A protein surface rich in acidic side chains poses an awkward chemical problem. Its carboxylates are comfortable in water, so a binder must offer them polar or positive partners while covering the greasy patches in between. The site on this target, an NlpE N-terminal domain-containing protein from Flavobacterium, presented that mixture across its strands and loops.

The target sequence: MRKIAFVFALLALTVACKKNSDKEKTTDSDIDMVPTVQEECYEYRKDGNTIYMHLKKEANAVTGNLDYAYSEKDSNTGTFSGTIKNDILIAIYTFTSEGMESKREIAFQVKDKTLIEGYGEVEEKNGTVTFKNPDKLVFNSGMPLTKVDCKK

The starting design, a helical minibinder of 89 residues: GLSPDEIEKIIISLIETPYFKYRMRLTMIELRRIVRESKSEEEMMKRKERELAHAKRIIKLMPDDVDKEKVVELLEMFFDEVKERHLAQ

Predicted starting complex, target first:
């Protein structure tokens, strides 16, 4: 009989179309693989002398702002771009001093929420001041930058 | 007379702290650039005075056992010698 075959076939199809697999919750760890930008700020302030860094870090790449102010009118303001490896930041710092733009390498060691500037022999190469021997830098600054809340 | 390189070695020998050695090297590089790149005597001397003013502020921060007046004197001599040799070419 025509009616019996129709009813059984329709019910079977509707049961097979239930979306129980749609209720499956997927906890995918892809979010652990998404690169994130980390922002940190550091400051040294003593006796009217200030050094301020706003650091943006993504993997080993670093960029940011670095300002030195050693007196009311003695300042360097600028940006840097470089890398951080094994807690050593090395970057090209492009800055303005007295209305003139200059470029030099900078180096900082990251230690316990502190940045310690590195120093060594320098030379001028293609208009940029660079470290002659980056492996011989000394991280012994008496003006360590400590971590602070970032400002605007 | 002493060459600029010899004067530089003397300046660096007066300073024990790596940071201050580094800052004086930066000053001397800039003084050489000022001589090389200035387009007039007036521009050169104005830029020299500004750079030495910056250097003096850094020298003031050095430890008290540094002969700060001698460091300034030697920087002036360094500039004069760089300038004299540049003009002789």
């Amino acid at each position: 009989m025509r009616k019996i075959a129709f009813v059984f076939a329709l019910l079977a199809l509707t049961v097979a179309c239930k979306k129980n697999s749609d209720k499956e919750k997927t906890t995918d760890s892809d979010i652990d693989m998404v690169p994130t930008v980390q922002e940190e700020c550091y400051e040294y302030r003593k006796d009217g002398n200030t050094i301020y860094m706003h650091l943006k870090k993504e993997a080993n790449a670093v960029t940011g702002n670095l300002d030195y102010a050693y007196s009311e009118k003695d300042s360097n303001t600028g940006t840097f771009s470089g890398t951080i490896k094994n807690d050593i930041l090395i970057a090209i710092y492009t800055f303005t001093s007295e209305g003139m733009e200059s470029k030099r390498e900078i180096a900082f060691q990251v230690k316990d929420k502190t940045l310690i500037e590195g120093y060594g022999e320098v030379e001028e190469k293609n208009g940029t001041v660079t470290f002659k021997n980056p492996d011989k830098l000394v991280f012994n600054s008496g003006m360590p930058l400590t971590k602070v809340d970032c400002k605007k | 007379g002493l060459s600029p390189d010899e004067i530089e070695k003397i300046i660096i020998s007066l300073i024990e702290t790596p940071y201050f050695k580094y800052r004086m090297r930066l000053t001397m590089i800039e003084l050489r650039r000022i001589v090389r790149e200035s387009k007039s005597e007036e521009e050169m001397m104005k830029r020299k005075e500004r750079e030495l003013a910056h250097a003096k502020r850094i020298i003031k921060l050095m430890p008290d056992d540094v002969d700060k007046e001698k460091v300034v004197e030697l920087l002036e001599m360094f500039f004069d010698e760089v300038k004299e040799r540049h003009l002789a070419q």

In the starting model, the binder's second helix laid Tyr19, Tyr22 and Ile29 across target Tyr119, Met143, Val122 and Val129, while arginines on its second and third helices reached for acidic groups. Every structure and effect on binding described here was computed, not measured.

## Mutant 1: I10R and H54K

The predicted effect of I10R and H54K on affinity was beneficial. Binder position 10, in the first helix, had no lasting contact with the target before or after. In the third helix, His54 had rested against target Glu98 and hydrogen-bonded to it, whereas Lys54 bonded to target Ser97. Extra positive charge may have suited the acidic site, though neither replacement was tested alone. Both were carried forward.

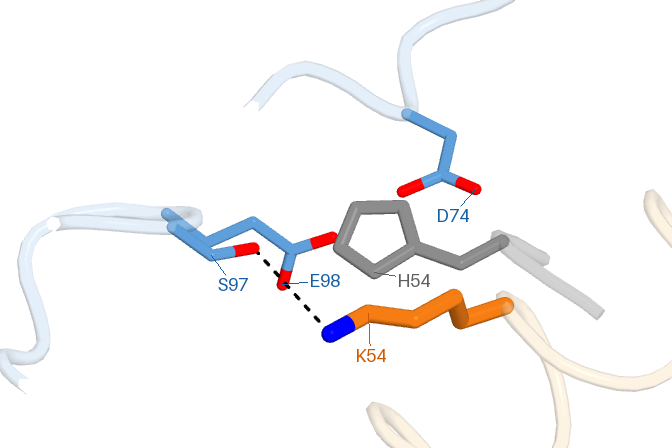
H54K near target Asp74, Ser97 and Glu98, with the old side chain in gray, the new one in orange and target residues in blue. Only one of the repeated predictions is pictured each time, with dashes for its possible hydrogen bonds; the text follows the consensus of the predictions, so the two can differ.

## Mutant 2: Y22N, L26I and K54Q

Y22N, L26I and K54Q were evaluated against the best design so far, and the prediction was strongly unfavorable. Binder Tyr22 had hydrogen-bonded to target Arg104 and lain against Tyr119 and Val122. Binder Leu26 had only grazed the target, and Lys54 had bonded to target Ser97. The mutant could not be placed reliably. Asparagine is too small to cover what a tyrosine ring covers, making it a plausible culprit.

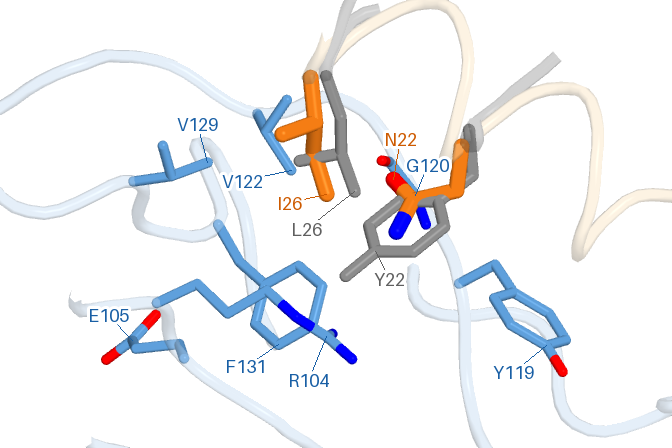
Y22N and L26I near target Arg104, Tyr119, Val122 and Val129.

## Mutant 3: Y22T, R23D and R36Y

Owing to Y22T, R23D and R36Y, the complex was predicted to weaken greatly. No dependable arrangement emerged. Besides removing the binder's Tyr22 ring, the replacements took away Arg36, which had formed a salt bridge with target Glu124. Binder Arg23 had merely brushed target Tyr70, but an aspartate there may have been unwelcome near so acidic a surface.

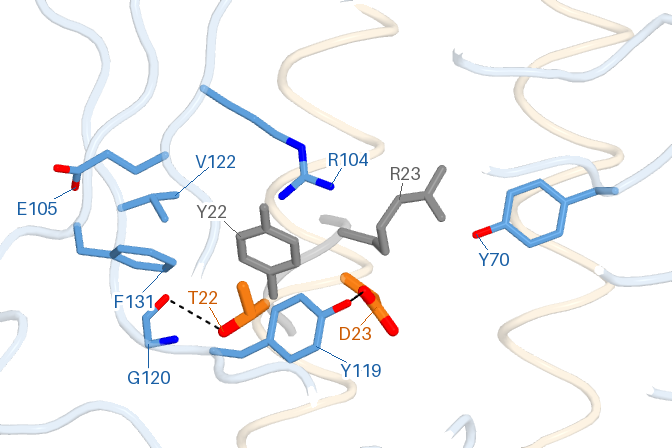
Y22T and R23D near target Tyr70, Arg104, Tyr119 and Val122.

## Mutant 4: Y22V, R23P and K60G

The binder bearing Y22V, R23P and K60G fell far short of the best design so far in predicted binding. Its position on the target became uncertain. Valine is hydrophobic, but lacks the reach and hydroxyl of binder Tyr22. Binder Arg23 had made little contact and Lys60 nothing steady, yet proline and glycine both tend to destabilize helices, so the fold itself may have suffered.

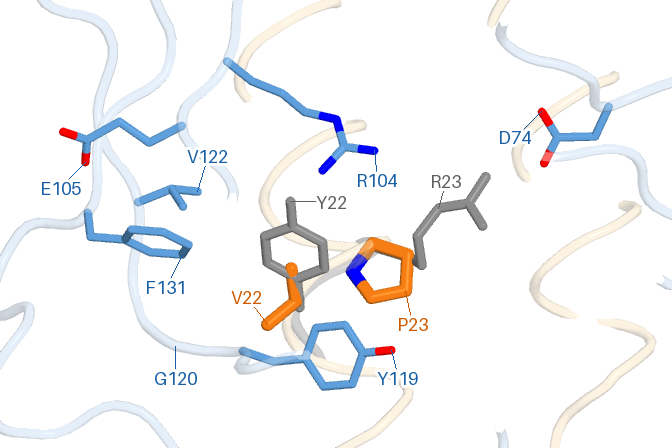
Y22V and R23P, overlaid on the earlier design's pose, near target Asp74, Arg104, Tyr119 and Val122.

## Mutant 5: R33F and R36H

Under R33F and R36H, the interface was expected to become much weaker. Binder Arg33 and Arg36, about a helical turn apart, had both formed salt bridges with target Glu124. Phenylalanine carries no charge and histidine is mostly neutral, so neither was a likely substitute. The mutant had no convincing binding geometry even with its Tyr22 intact, suggesting that this charge pairing mattered in its own right.

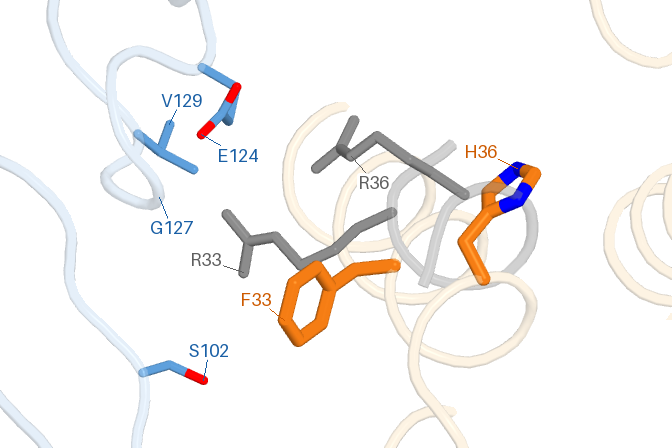
R33F and R36H near target Glu124, Gly127 and Val129.

## Mutant 6: Y19W and R36K

The computed effect of Y19W and R36K on affinity was severely detrimental. Binder Trp19 kept the tyrosine's contacts with target Tyr119 and Met143 and added Ser141, but binder Lys36 did not hold the bridge to target Glu124.

The binder also shifted. Its Pro18, Lys54 and Ile58 met target Tyr119, Asp74 and Tyr70, respectively, while its Tyr22 left target Val122 and its Arg25 left target Glu121 and Val122. The new contacts apparently did not repay the lost ones.

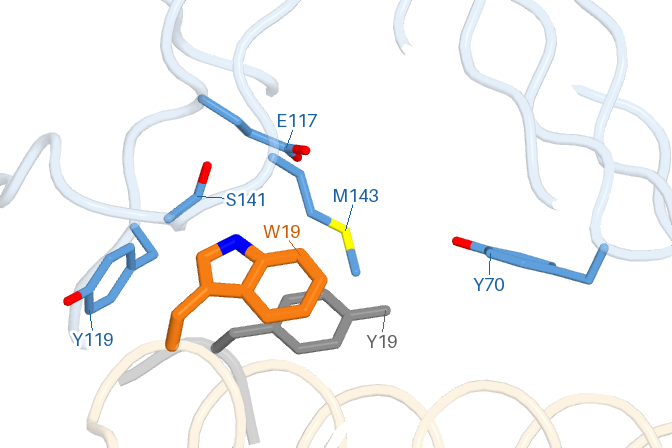
Y19W near target Tyr119, Ser141 and Met143.

## Mutant 7: P18Y and Y22S

When P18Y and Y22S were assessed for binding, the forecast was very unfavorable. Binder Pro18 had sat against target Val138, and the mutant offered no trustworthy structure to compare. A new tyrosine one turn away did not rescue a binder lacking Tyr22, perhaps because the ring needed to lie precisely over target Tyr119 and Val122.

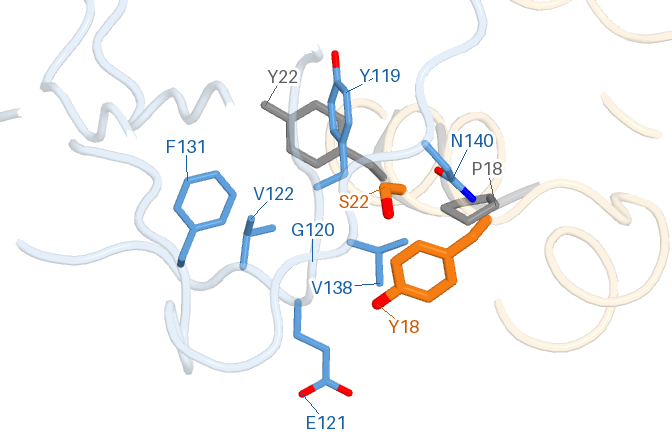
P18Y and Y22S near target Tyr119, Val122 and Val138.

## Mutant 8: Y22N and R57E

With Y22N and R57E, the modelled complex weakened sharply. The binder lost its Tyr22 ring again, along with Arg57, which had formed a salt bridge with target Glu98. Glutamate in that place could have turned attraction into repulsion, although the mutant's placement was too uncertain to show it.

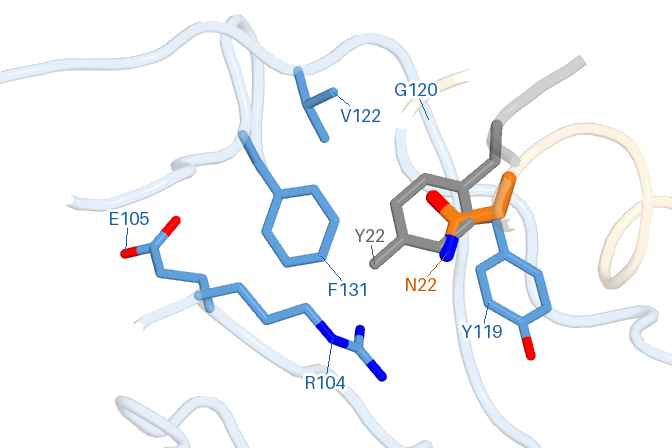
Y22N near target Arg104, Tyr119 and Val122.

## Mutant 9: Y19R, R33P and R36L

The binder carrying Y19R, R33P and R36L was predicted to underperform the best design so far by a wide margin. It had no well-defined docking position. Binder Tyr19 had covered target Tyr119 and Met143, and the arginines had paired with target Glu124. Putting charge on the greasy patch, withdrawing it from the acid and placing proline in a helix could each have hurt.

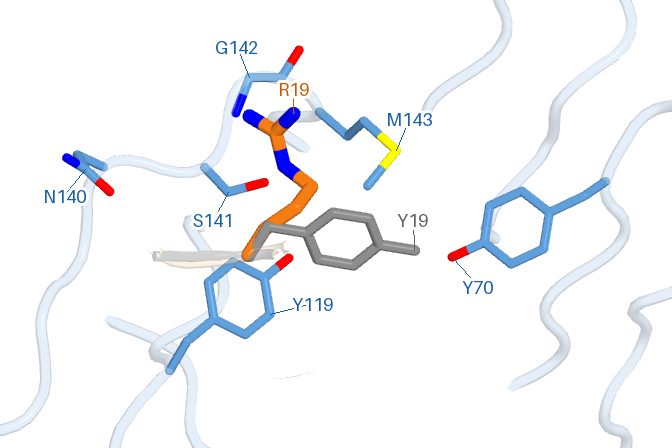
Y19R, overlaid on the earlier design's pose, near target Tyr70, Tyr119 and Met143.

## Mutant 10: Y19W and R50L

Under Y19W and R50L, the predicted interface became far weaker. Locally, little changed: binder Trp19 still met target Tyr119 and Met143, and Leu50 leaned on target Glu98 as Arg50 had. Elsewhere, binder Leu26 and Ile58 gained contact with target Arg104 and Tyr70, respectively, while binder Arg25 lost target Glu121 and Val122.

Both tryptophan mutants shared that loss, hinting that the larger ring disturbed how the helix sat, though the contacts did not fully explain so large a drop.

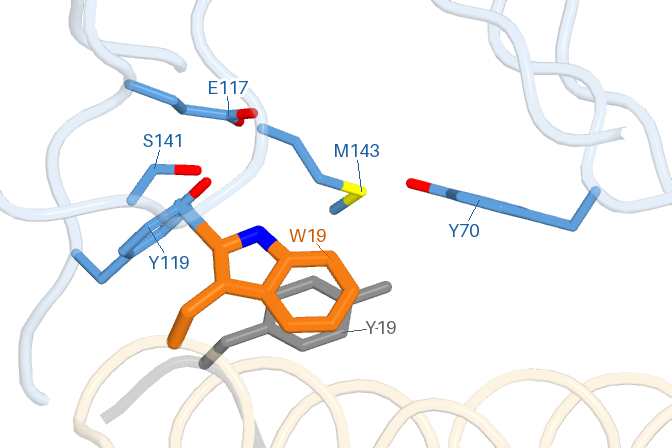
Y19W near target Tyr70, Tyr119 and Met143.

## Mutant 11: I29W and R36Y

The expected effect of I29W and R36Y on affinity was highly detrimental. Binder Ile29 had nestled against target Val122, Glu123 and Val129, where tryptophan may have been too bulky. Tyrosine also lacked the charge that binder Arg36 had offered target Glu124. Without a reliable model of the mutant complex, either explanation remained possible.

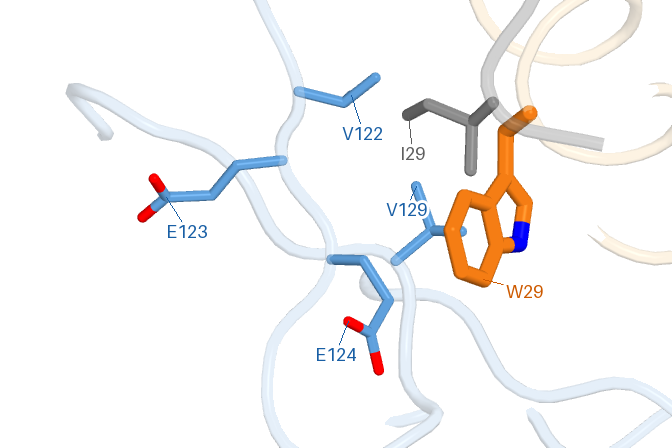
I29W near target Val122, Glu123, Glu124 and Val129.

## Mutant 12: L26V, R50K and I58V

L26V, R50K and I58V were evaluated together, and the computed verdict on binding was unfavorable. Binder Leu26 had skimmed target Arg104, Val122 and Val129, but valine reached only the last. Binder Lys50 made lighter contact with target Glu98 than arginine had, and Val58 just brushed target Asp74, where isoleucine had lacked a steady partner. Each replacement kept its chemical class but shrank, which may have loosened the fit.

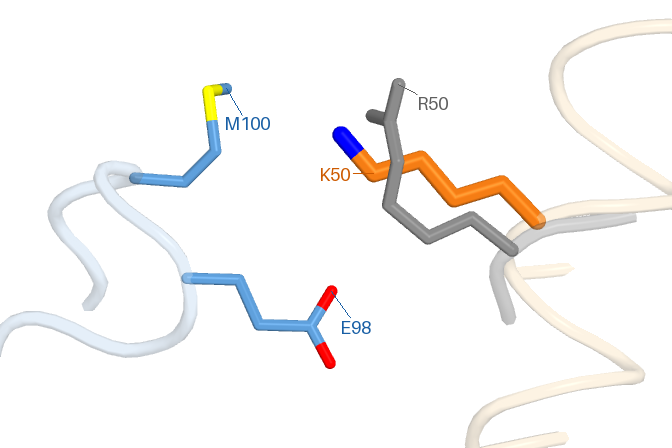
R50K near target Glu98 and Met100.

## Mutant 13: I29R, R33H and R36K

Owing to I29R, R33H and R36K, the complex was expected to weaken drastically. No clear binding mode remained. Arginine brought charge to where binder Ile29 had covered target Val122 and Val129, and histidine and lysine were probably poorer partners for target Glu124 than the original arginines. The placement of positive charge seemed to matter, even on an acidic target.

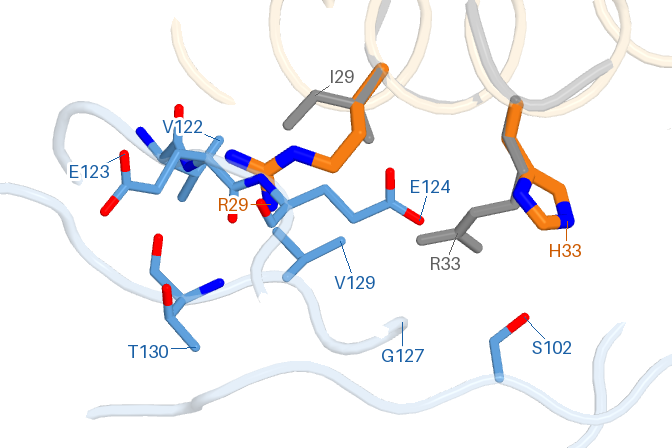
I29R and R33H, overlaid on the earlier design's pose, near target Val122, Glu124 and Val129.

## Mutant 14: Y19Q, Y22H and R50L

The binder bearing Y19Q, Y22H and R50L trailed the best design so far in predicted binding. Its Gln19 and His22 both stayed against target Tyr119, but the former lost target Met143 and the latter lost target Val122 and the hydrogen bond to Arg104. Binder Leu50 scarcely reached target Glu98, while Leu26 settled against target Arg104.

The setback was milder than with earlier Tyr22 replacements, possibly because histidine preserved a flat aromatic ring, although the accompanying replacements differed.

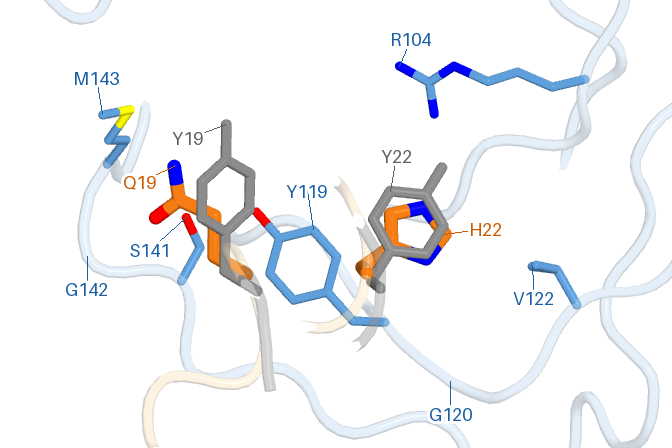
Y22H and Y19Q near target Arg104, Tyr119, Val122 and Met143.

## Mutant 15: K21R, T27I and K70R

Under K21R, T27I and K70R, the interface was predicted to become much stronger. Binder positions 21 and 27 in the second helix and 70 in the fourth made no persistent target contact, before or after. Other binder residues gained instead: Arg23 formed a salt bridge with target Glu72, Arg25 formed one with target Glu121, and Leu26 pressed against target Arg104.

Isoleucine generally suits a helix better than threonine, so the binding helix may have been steadied, but direct contacts could not explain the gain or single out a replacement. All three were carried forward.

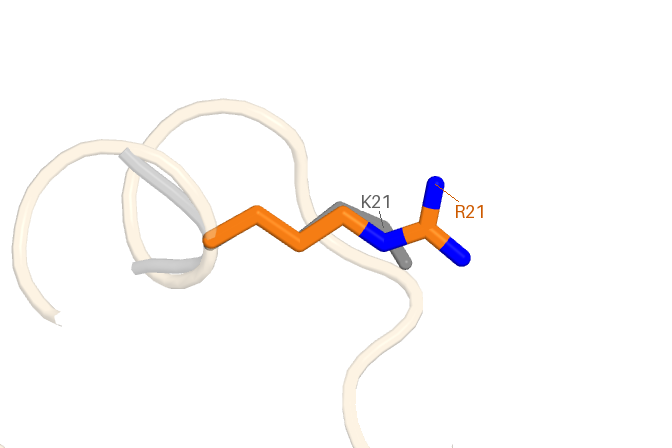
K21R, with no target residue close enough to be drawn.

## Mutant 16: E30A and R33L

The modelled effect of E30A and R33L on affinity was detrimental, relative to mutant 15. Binder position 30 had no regular target partner in either form. Binder Leu33 still lay against target Glu124, but lost arginine's salt bridge to it and the hydrogen bond to the backbone of target Gly127.

Binder Ile29 gained contact with target Glu124, and binder Glu37 no longer sat close to that like charge. Neither change appeared to make up for the missing polar interactions.

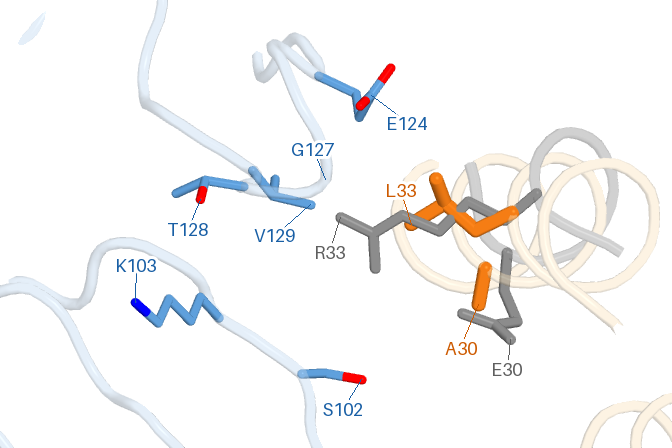
R33L and E30A near target Glu124, Gly127 and Val129.

## Mutant 17: Y22K and I29K

Y22K and I29K were assessed for binding, and the prediction was heavily unfavorable. Binder Tyr22 had covered target Tyr119 and Val122, and Ile29 had covered target Val122, Glu123 and Val129. With lysines there, the binder could not be positioned with confidence, plausibly because burying charges against mostly nonpolar groups is costly.

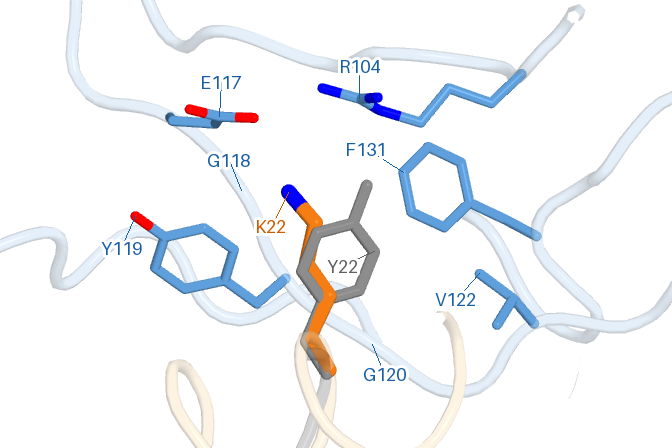
Y22K, overlaid on the earlier design's pose, near target Arg104, Tyr119 and Val122.

## What the target wanted

The best design overall was mutant 15, which combined I10R and H54K with K21R, T27I and K70R. It had a confidently modelled interface and was predicted to bind far better than the starting design.

The final sequence: GLSPDEIEKRIISLIETPYFRYRMRLIMIELRRIVRESKSEEEMMKRKERELAKAKRIIKLMPDDVDKERVVELLEMFFDEVKERHLAQ

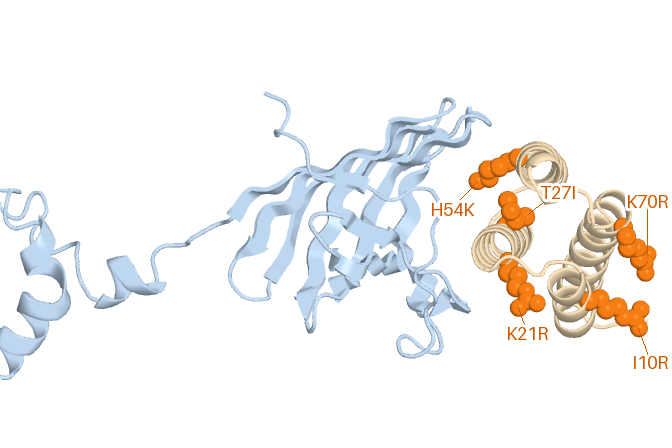
The final complex, with the target in pale blue, the binder in pale orange and side chains that differ from the start as orange spheres.

The predictions favored an uncharged core on the binder's second helix: tyrosines at 19 and 22 and isoleucine at 29, covering target Met143, Tyr119, Val122 and Val129. Around it, they favored arginines facing acids, with binder Arg33 and Arg36 at target Glu124, Arg23 at target Glu72 and Asp74, Arg25 at target Glu121, and the third helix's Arg50 at target Glu98.

They disfavored mutants that shrank, enlarged or charged the core residues, removed the arginines facing target Glu124, or introduced helix-breaking residues. Because replacements always came in groups, these preferences remained inferences. The largest predicted gain came from leaving the contact residues in place and changing positions away from the interface.